Target, a copper type II ascorbate-dependent monooxygenase C-terminal domain-containing protein from the PVC group: MGLVFAKDKPQYEVRTVGVAHMGISIPPHTAAHVETKTQRVPFDIPIMGFMPHMHIRGAAFKYEAIDESGKSEILLDIPRYDFNWQLNYSYKTPKLVPRGSTIKVTAVYNNSEGNAANPDPGKRVKWGPQTIDEMMIGYVEYFVPLTEPKVEAK
Starting binder, a 66-residue minibinder: QNYEIELEPYEDYDEYGELVDKTRVRIRDEDGTELILVFRGMERALALTPEEYARIFRSLKQWGLI

Predicted structure:
Amino acid sequence: MGLVFAKDKPQYEVRTVGVAHMGISIPPHTAAHVETKTQRVPFDIPIMGFMPHMHIRGAAFKYEAIDESGKSEILLDIPRYDFNWQLNYSYKTPKLVPRGSTIKVTAVYNNSEGNAANPDPGKRVKWGPQTIDEMMIGYVEYFVPLTEPKVEAK
Amino acid sequence: QNYEIELEPYEDYDEYGELVDKTRVRIRDEDGTELILVFRGMERALALTPEEYARIFRSLKQWGLI
Repeated sequence: MGLVFAKDKPQYEVRTVGVAHMGISIPPHTAAHVETKTQRVPFDIPIMGFMPHMHIRGAAFKYEAIDESGKSEILLDIPRYDFNWQLNYSYKTPKLVPRGSTIKVTAVYNNSEGNAANPDPGKRVKWGPQTIDEMMIGYVEYFVPLTEPKVEAK
Repeated sequence: QNYEIELEPYEDYDEYGELVDKTRVRIRDEDGTELILVFRGMERALALTPEEYARIFRSLKQWGLI
């Protein structure tokens, strides 16, 4: 016995959510510092696309879907991130991520002398709003149902 | 497969009580099955092509979401 949804006018809102890691701490003189953040998927979500966001030390960004068995699928992999070329990445056909999956975002930061944009490689860098601070946000554009579930009447 | 696609701008209140612009997009296939997508503003709704709307529709229908 299960719930039956009313389908007369199925409605979805197109929303954006940020999978954000505000606790990042990027050590000085480090060419490839890795930070990760996960977000549980509470219902089946159709994803339209992504926008990874970091600042001037951002070197790479990756989204993965991890199913309940622990199997990982790469959704988007940006091996050479550039703060000045922040792109929206849209699917031609939406990607369905099932309920119970985990979205994992992985960011790599170059806080070394080898990063020509780096104003101070000797400084530990944390979350902050200025370009000389850092951010880690995996934006996701997706559909959210607006039609409430309806219990089938007998 | 042919689709009818209609965009309707309208105003509504957000979660903070502020009046915001929204766009309702209605997509209907030849069988009369209808999908409604709601966007904040109009920019994103206009950026999608008719073929992109058709792909969204077919995907949601295949998954049983419409």

The site on the target is a mostly greasy patch with charged edges. Tyr12, Val14, Pro46, Met48, Leu96 and Phe143 lie on strands, with Pro10 and Pro94 on neighbouring loops. Around them sit Lys9, Lys92 and Glu141. The binder lays its third strand, residues 35 to 39, along the target's Pro10 to Val14 stretch, pairing backbone to backbone. Its second helix brings Ile56, Leu60 and Trp63 onto the greasy patch, and Arg44 forms a salt bridge with Glu141.

Everything here is computed, not measured: a structure prediction model supplies the poses, and its confidence in each interface stands in for binding. Each candidate is compared with the template, the best design so far.

Problem: Is binding impaired by leucine 37 to glutamine, phenylalanine 39 to tyrosine and arginine 55 to glutamine?

Solution: Yes, and the predicted loss is large. In the template, Leu37 rests on the target's Phe143 and Phe39 on its Val14, both from strand 3, while Arg55 on helix 2 only grazes Lys92, Thr93 and Pro94. The candidate has no reliable predicted placement, so its new contacts can't be read. Putting polar glutamine opposite Phe143 is a plausible cause, but the three mutations aren't separated. The template stays.

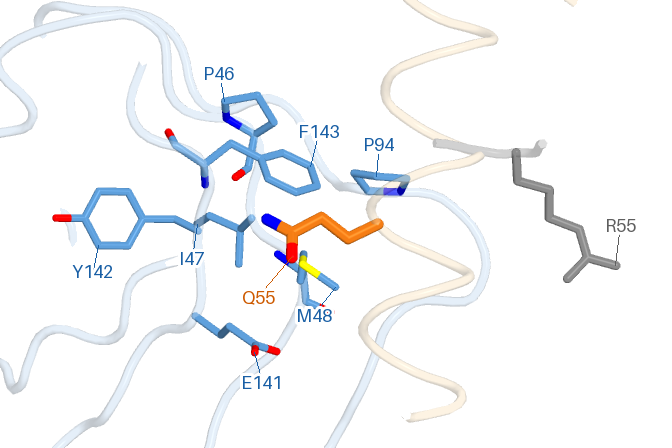
Arginine 55 to glutamine, with the variant laid onto the earlier design's pose near the target's Met48 and Pro94 (old side chain gray, new one orange, target residues blue). Each close-up shows one of several predicted models, with close polar atoms joined by dashes; the text goes by what most predictions agree on, which may be fewer bonds.

Problem: Summarise the binding consequence of valine 38 to isoleucine, leucine 48 to tyrosine and leucine 60 to phenylalanine.

Solution: Enhanced binding, by prediction. On strand 3, Ile38 keeps the backbone pairing with Tyr12 and Glu13's neighbour Val14, and still touches Leu146. In a loop, Tyr48 stays on Met48 and adds a hydrogen bond to Glu141. On helix 2, Phe60 keeps Tyr12, Pro46 and Phe143. Tyrosine probably helps by offering both a ring and a polar group, though credit can't be divided. All three mutations enter the template.

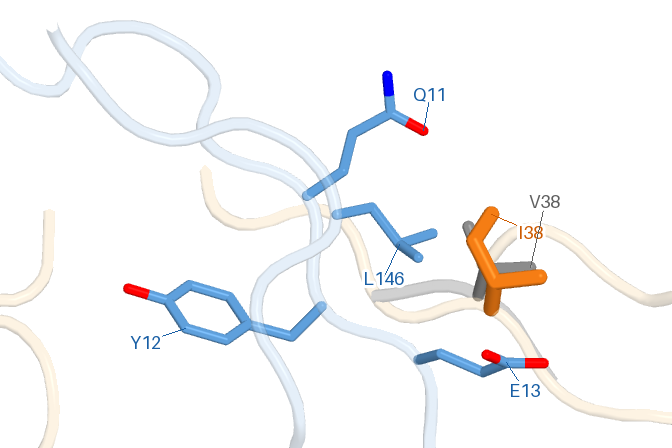
Valine 38 to isoleucine, beside the target's Tyr12, Glu13 and Leu146.

Problem: Assuming the variant with glutamate 11 to threonine and alanine 47 to phenylalanine were built, would it beat the template?

Solution: Probably not; it is predicted to fall far short. Residue 11, on strand 1, has no steady target contact before or after. Residue 47, on helix 1, has none as alanine but reaches Ser90 as phenylalanine. Meanwhile the binder's Glu34 loses its contact with Lys9. A large greasy ring gains little from small, polar Ser90, which may be part of the problem. The template is unchanged.

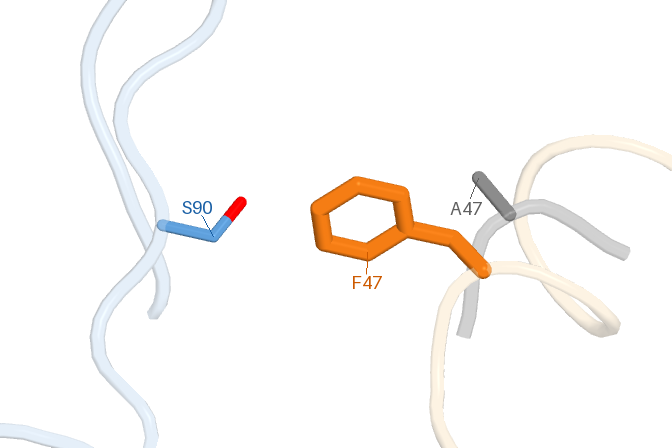
Alanine 47 to phenylalanine, next to the target's Ser90.

Problem: Should isoleucine 56 to tyrosine and leucine 65 to tryptophan go into the affinity-maturation round?

Solution: No; together they are predicted to undermine binding. Yet the contacts look richer. Tyr56, on helix 2, keeps Met48, Pro94 and Phe143, adds Thr93 and hydrogen-bonds to the backbone of Tyr91. Trp65, in the C-terminal loop, keeps its backbone hydrogen bond to Tyr12 and spreads over Tyr12, Asp44, Pro46 and Leu96. The contacts don't explain the decline. The template stands.

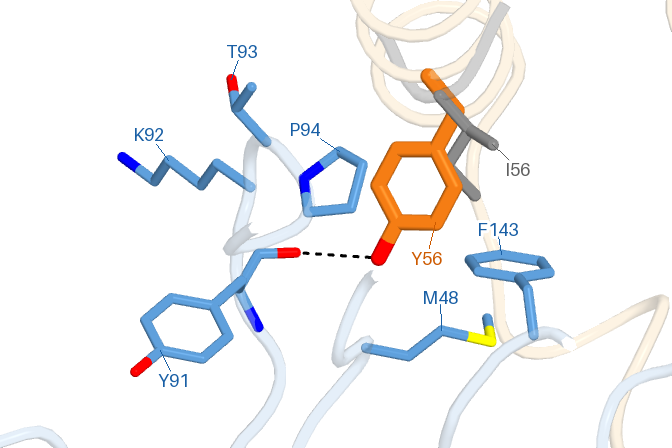
Isoleucine 56 to tyrosine, among the target's Met48, Tyr91, Pro94 and Phe143.

Problem: Would isoleucine 36 to threonine and isoleucine 56 to methionine strengthen how the binder grips the target?

Solution: No, the predicted grip is much weaker. On strand 3, Ile36 pairs through its backbone with Pro10 and Tyr12; Thr36 keeps only the Tyr12 link, though it still touches Gln11. On helix 2, Met56 holds Met48 and Pro94 but loses Phe143. Threonine's smaller, more polar side chain may suit this edge less well, but the two mutations are not tested apart. Neither is carried forward.

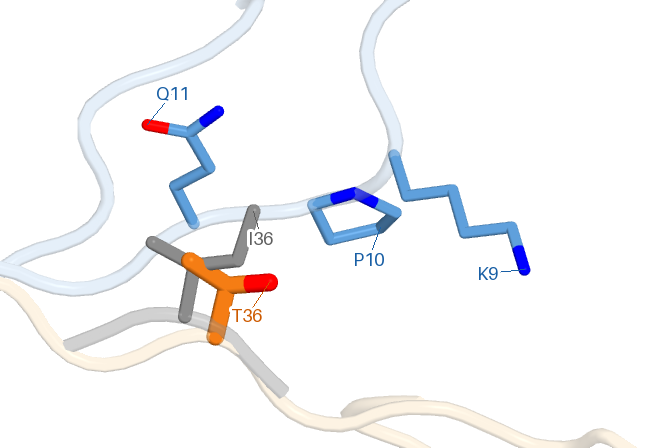
Isoleucine 36 to threonine, near the target's Lys9, Pro10 and Gln11.

Problem: Is binding impaired by arginine 55 to glutamate and phenylalanine 60 to isoleucine?

Solution: Yes, severely, according to the prediction. Both sit on helix 2. Glu55 looks reasonable: it stays against Lys92, an opposite charge, and gains a hydrogen bond to Thr93. Ile60 keeps Tyr12 and Phe143 but loses Pro46, while Leu37 lets go of Phe143 and Ile56 of Met48. The smaller side chain at 60 may loosen the packing, though the pair can't be untangled. The template keeps Arg55 and Phe60.

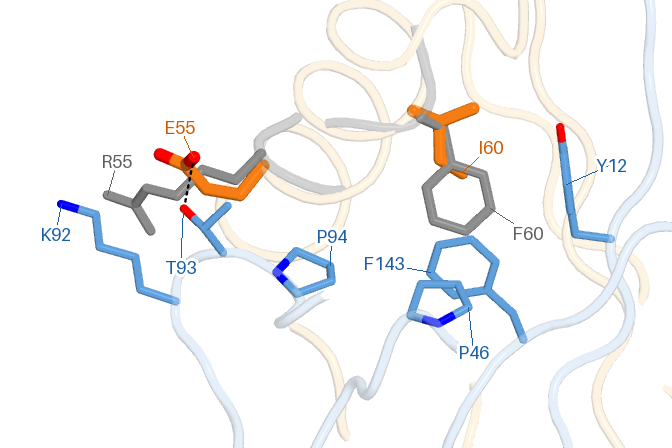
Phenylalanine 60 to isoleucine and arginine 55 to glutamate, with the target's Tyr12, Pro46, Lys92 and Phe143.

Problem: Summarise the binding consequence of leucine 35 to arginine and isoleucine 66 to leucine.

Solution: Strongly reduced binding, by prediction. Leu35, on strand 3, lies on Tyr12; Arg35 moves to Pro10 instead. Ile66, at the C-terminal end, touches Pro10, whereas Leu66 touches nothing steadily. Glu34 also loses Lys9, and Ile38 loses Leu146. Swapping a greasy side chain for a charged one probably costs packing on Tyr12. The template remains as it was.

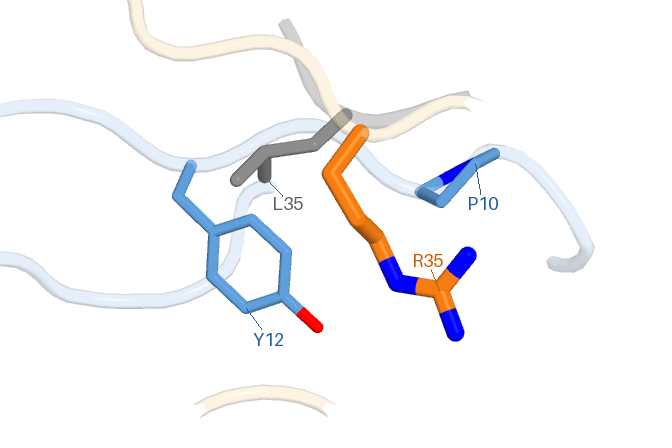
Leucine 35 to arginine, beside the target's Pro10 and Tyr12.

Problem: Assuming the variant with leucine 37 to arginine and leucine 65 to glutamine were built, would it beat the template?

Solution: Most likely not; the predicted shortfall is large. Leu37 covers Phe143 from strand 3, and residue 65 contributes a backbone hydrogen bond to Tyr12 from its loop. The candidate gives no trustworthy pose, so the fate of either contact is unknown. A positive charge is a poor substitute for leucine against Phe143, which is a likely factor. The template holds.

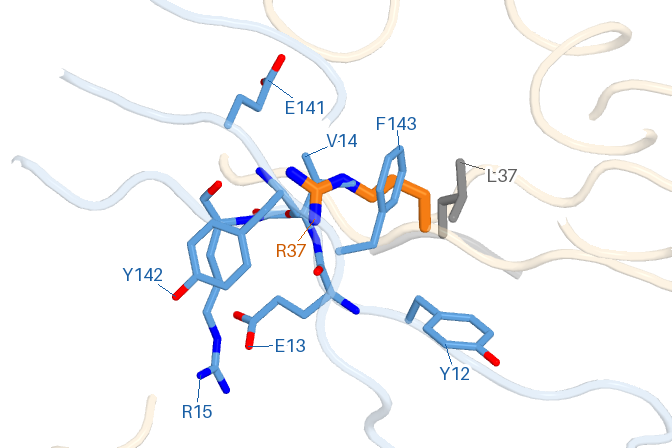
Leucine 37 to arginine, with the variant laid onto the earlier design's pose near the target's Val14, Glu141 and Phe143.

Problem: Should leucine 35 to lysine, leucine 37 to serine and isoleucine 38 to methionine go into the affinity-maturation round?

Solution: No; they are predicted to undermine binding badly. All three lie on strand 3, where the template sets Leu35 on Tyr12, Leu37 on Phe143 and Ile38 on Leu146, with backbone pairing at 38. No dependable pose emerges for the candidate. Two greasy contacts give way to a charged and a small polar side chain, a probable cause, while methionine's own effect stays hidden. Nothing is adopted.

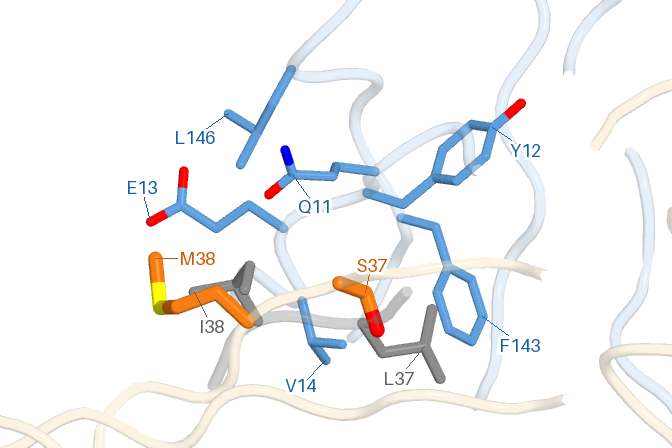
Isoleucine 38 to methionine and leucine 37 to serine, with the variant laid onto the earlier design's pose near the target's Tyr12, Phe143 and Leu146.

Problem: Would phenylalanine 60 to leucine and glycine 64 to aspartate strengthen how the binder grips the target?

Solution: No, the grip is predicted to weaken greatly. Leu60, on helix 2, keeps Tyr12 and Phe143 but gives up Pro46. Residue 64, in the loop that follows, has no steady target contact either way. Losing phenylalanine's broad ring may matter, but a new charge in place of flexible glycine could matter too. The template retains both residues.

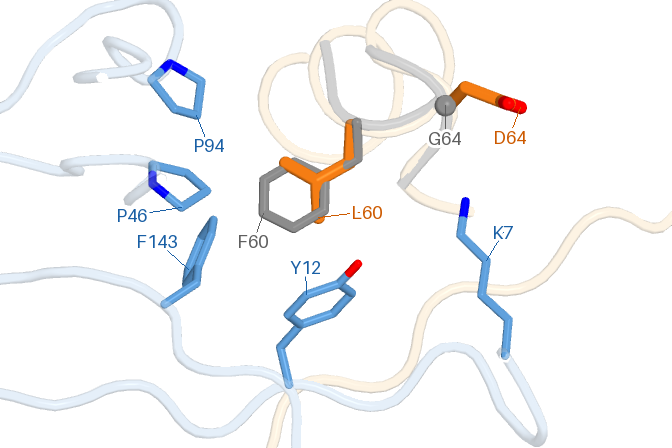
Phenylalanine 60 to leucine and glycine 64 to aspartate, near the target's Tyr12, Pro46 and Phe143.

Problem: Is binding impaired by glutamate 52 to methionine and leucine 65 to lysine?

Solution: Not at all; it is predicted to be enhanced. Glu52, on helix 2, touches nothing steadily, whereas Met52 packs against the target's Met48. Lys65 keeps the backbone hydrogen bond to Tyr12 and now lies against that residue as well. Methionine on methionine is a natural greasy match, a likely contributor, though the two mutations share the credit. Both join the template.

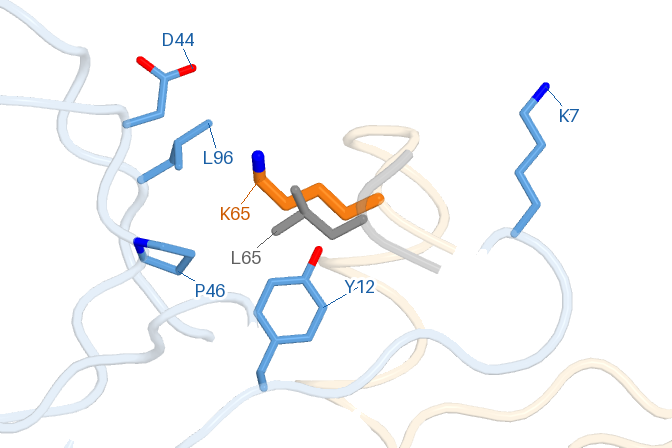
Leucine 65 to lysine, around the target's Tyr12, Asp44 and Pro46.

Problem: Summarise the binding consequence of tyrosine 48 to leucine and tryptophan 63 to leucine.

Solution: Reduced binding, by prediction. Leu48 still covers Met48 but loses both the packing and the hydrogen bond to Glu141. On helix 2, Trp63 spans Pro46, Pro94 and Leu96; Leu63 reaches none of them. Arg44 gains a hydrogen bond to Ser90, which evidently doesn't compensate. The loss of two aromatic side chains is the likely reason, with their shares unknown. The template is kept.

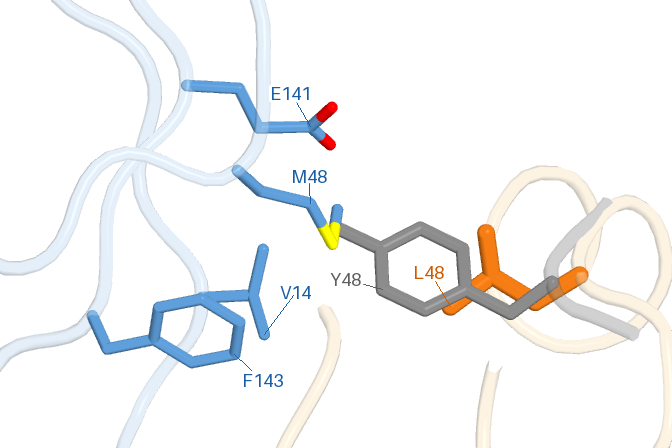
Tyrosine 48 to leucine, near the target's Met48 and Glu141.

Problem: Assuming the variant with arginine 26 to valine, leucine 35 to tryptophan and tyrosine 48 to threonine were built, would it beat the template?

Solution: Probably not; it is predicted to fall far behind. Arg26, on strand 2, sits near like-charged Lys9, and valine removes that clash. But Trp35 loses Tyr12, Thr48 loses Met48 and Glu141, and the whole pose shifts. Tryptophan is greasy enough, so its bulk may be what fits badly at 35. With three mutations, that remains a guess. The template doesn't move.

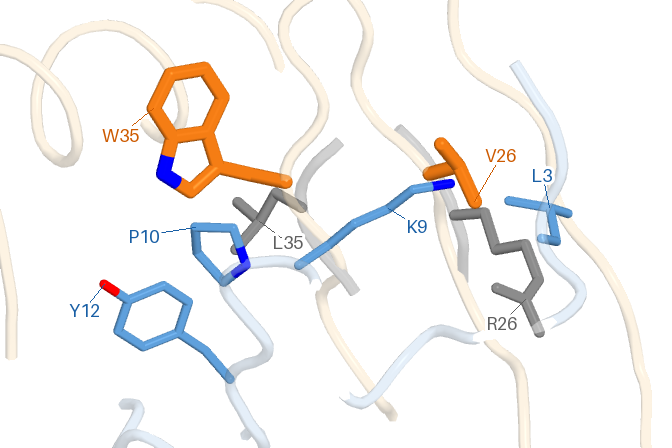
Leucine 35 to tryptophan and arginine 26 to valine, near the target's Lys9, Pro10 and Tyr12.

Problem: Should arginine 55 to methionine, lysine 65 to arginine and isoleucine 66 to threonine go into the affinity-maturation round?

Solution: No; binding is predicted to suffer heavily. Met55 still lies on Lys92 from helix 2. In the C-terminal loop, Arg65 loses both the backbone hydrogen bond and the packing on Tyr12, and Thr66 loses Pro10. Threonine is smaller and more polar than isoleucine, which may help unseat this end. The combination hides which mutation does most harm. The template persists.

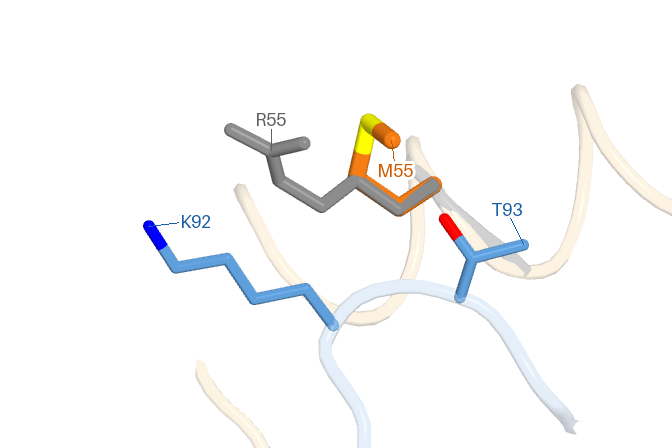
Arginine 55 to methionine, beside the target's Lys92 and Thr93.

Problem: Would arginine 44 to lysine and phenylalanine 60 to isoleucine strengthen how the binder grips the target?

Solution: No, the predicted grip is far weaker. Lys44, on helix 1, preserves the salt bridge with Glu141 and adds a hydrogen bond to Thr16. Ile60 again keeps Tyr12 and Phe143 but drops Pro46, while Leu37 loses Phe143 and Lys65 loses its packing on Tyr12. The smaller side chain at 60 is the likelier weak point, though not an isolated one. The template is untouched.

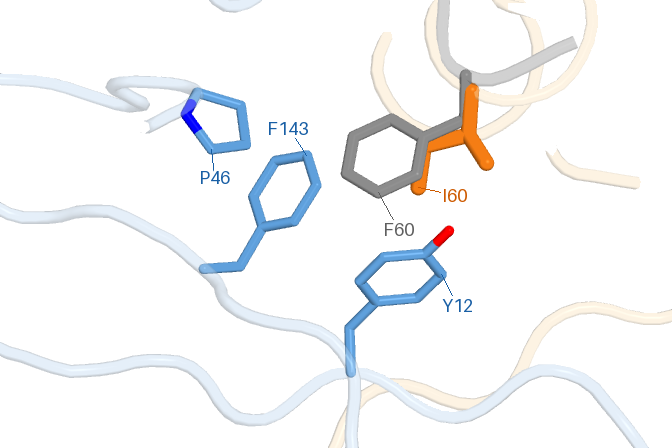
Phenylalanine 60 to isoleucine, against the target's Tyr12, Pro46 and Phe143.

Problem: Is binding impaired by leucine 35 to arginine and arginine 55 to lysine?

Solution: Yes, heavily, by prediction. Arg35 again trades Tyr12 for Pro10. Lys55 keeps Arg55's place on Lys92, with the same charge. Nearby, Phe60 loses Pro46 and Ile56 loses Phe143. The charge introduced at 35 is the more drastic chemical change and so the likelier culprit, but the pair is tested only together. Both mutations are dropped.

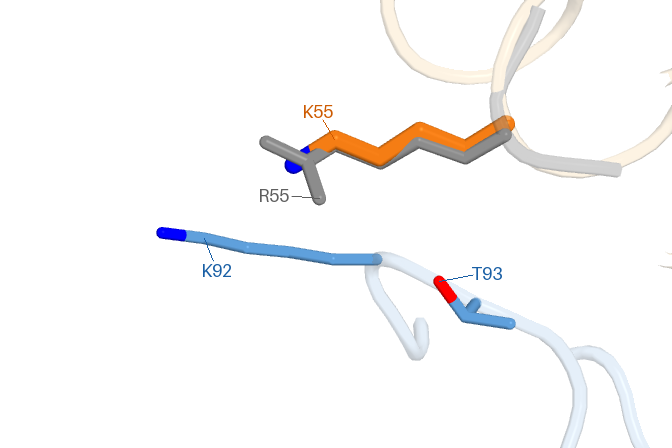
Arginine 55 to lysine, near the target's Lys92 and Thr93.

Problem: Summarise the binding consequence of threonine 33 to glutamate and isoleucine 36 to leucine.

Solution: Enhanced binding, by prediction. Both are on strand 3. Glu33, like Thr33, has no steady target contact. Leu36 keeps the backbone pairing with Pro10 and Tyr12 and the packing on Gln11, but drops Lys9. Elsewhere Leu35 gains Pro10, Arg55 a hydrogen bond to Thr93, and Lys65 Pro46. Leucine preserves the greasy character at 36, but the contacts don't show which mutation drives the gain. Both enter the template.

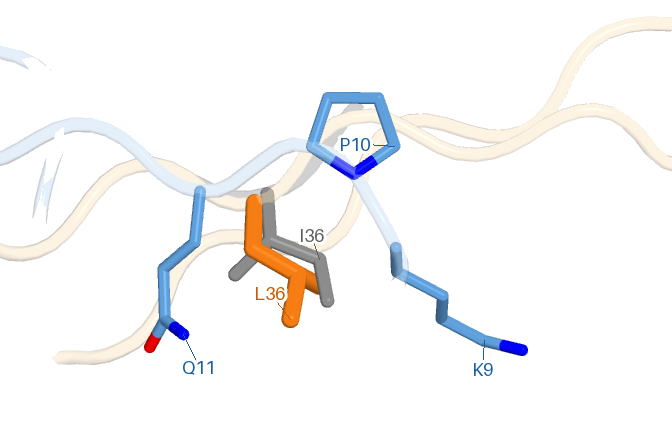
Isoleucine 36 to leucine, near the target's Lys9, Pro10 and Gln11.

That template is the overall best, predicted to be far better than the starting binder: QNYEIELEPYEDYDEYGELVDKTRVRIRDEDGEELLLIFRGMERALAYTPEMYARIFRSFKQWGKI

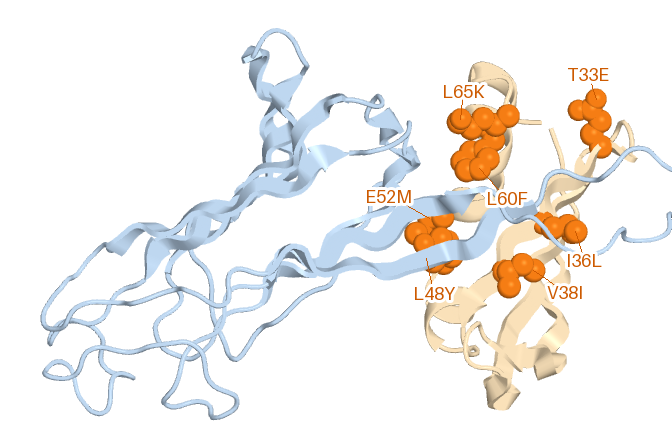
The whole final complex, target pale blue and binder pale orange, with the side chains that differ from the start as orange spheres.

What does this target want? The predictions favor a greasy strand 3 whose backbone pairs with Pro10, Tyr12 and Val14. Leucine suits 35 and 37, facing Tyr12 and Phe143; every candidate with a charged or polar residue at either position does far worse, and so does the one with tryptophan at 35. Position 36 tolerates isoleucine or leucine, while threonine appears in a failure.

On helix 2, phenylalanine at 60 is favored for Tyr12, Pro46 and Phe143, since each candidate that shrinks it fails. Trp63 covers the prolines and Leu96, Met52 meets Met48, and isoleucine is the safest choice seen at 56. At the edges, Tyr48 and Arg44 both engage Glu141, Glu34 pairs with Lys9, and Lys65 fits beside Tyr12.

Avoid charge or polarity against Tyr12 and Phe143, and don't trust added contacts alone: tyrosine 56 with tryptophan 65 gains several and still slips. Because mutations are always tested in groups, these are leanings, not proofs.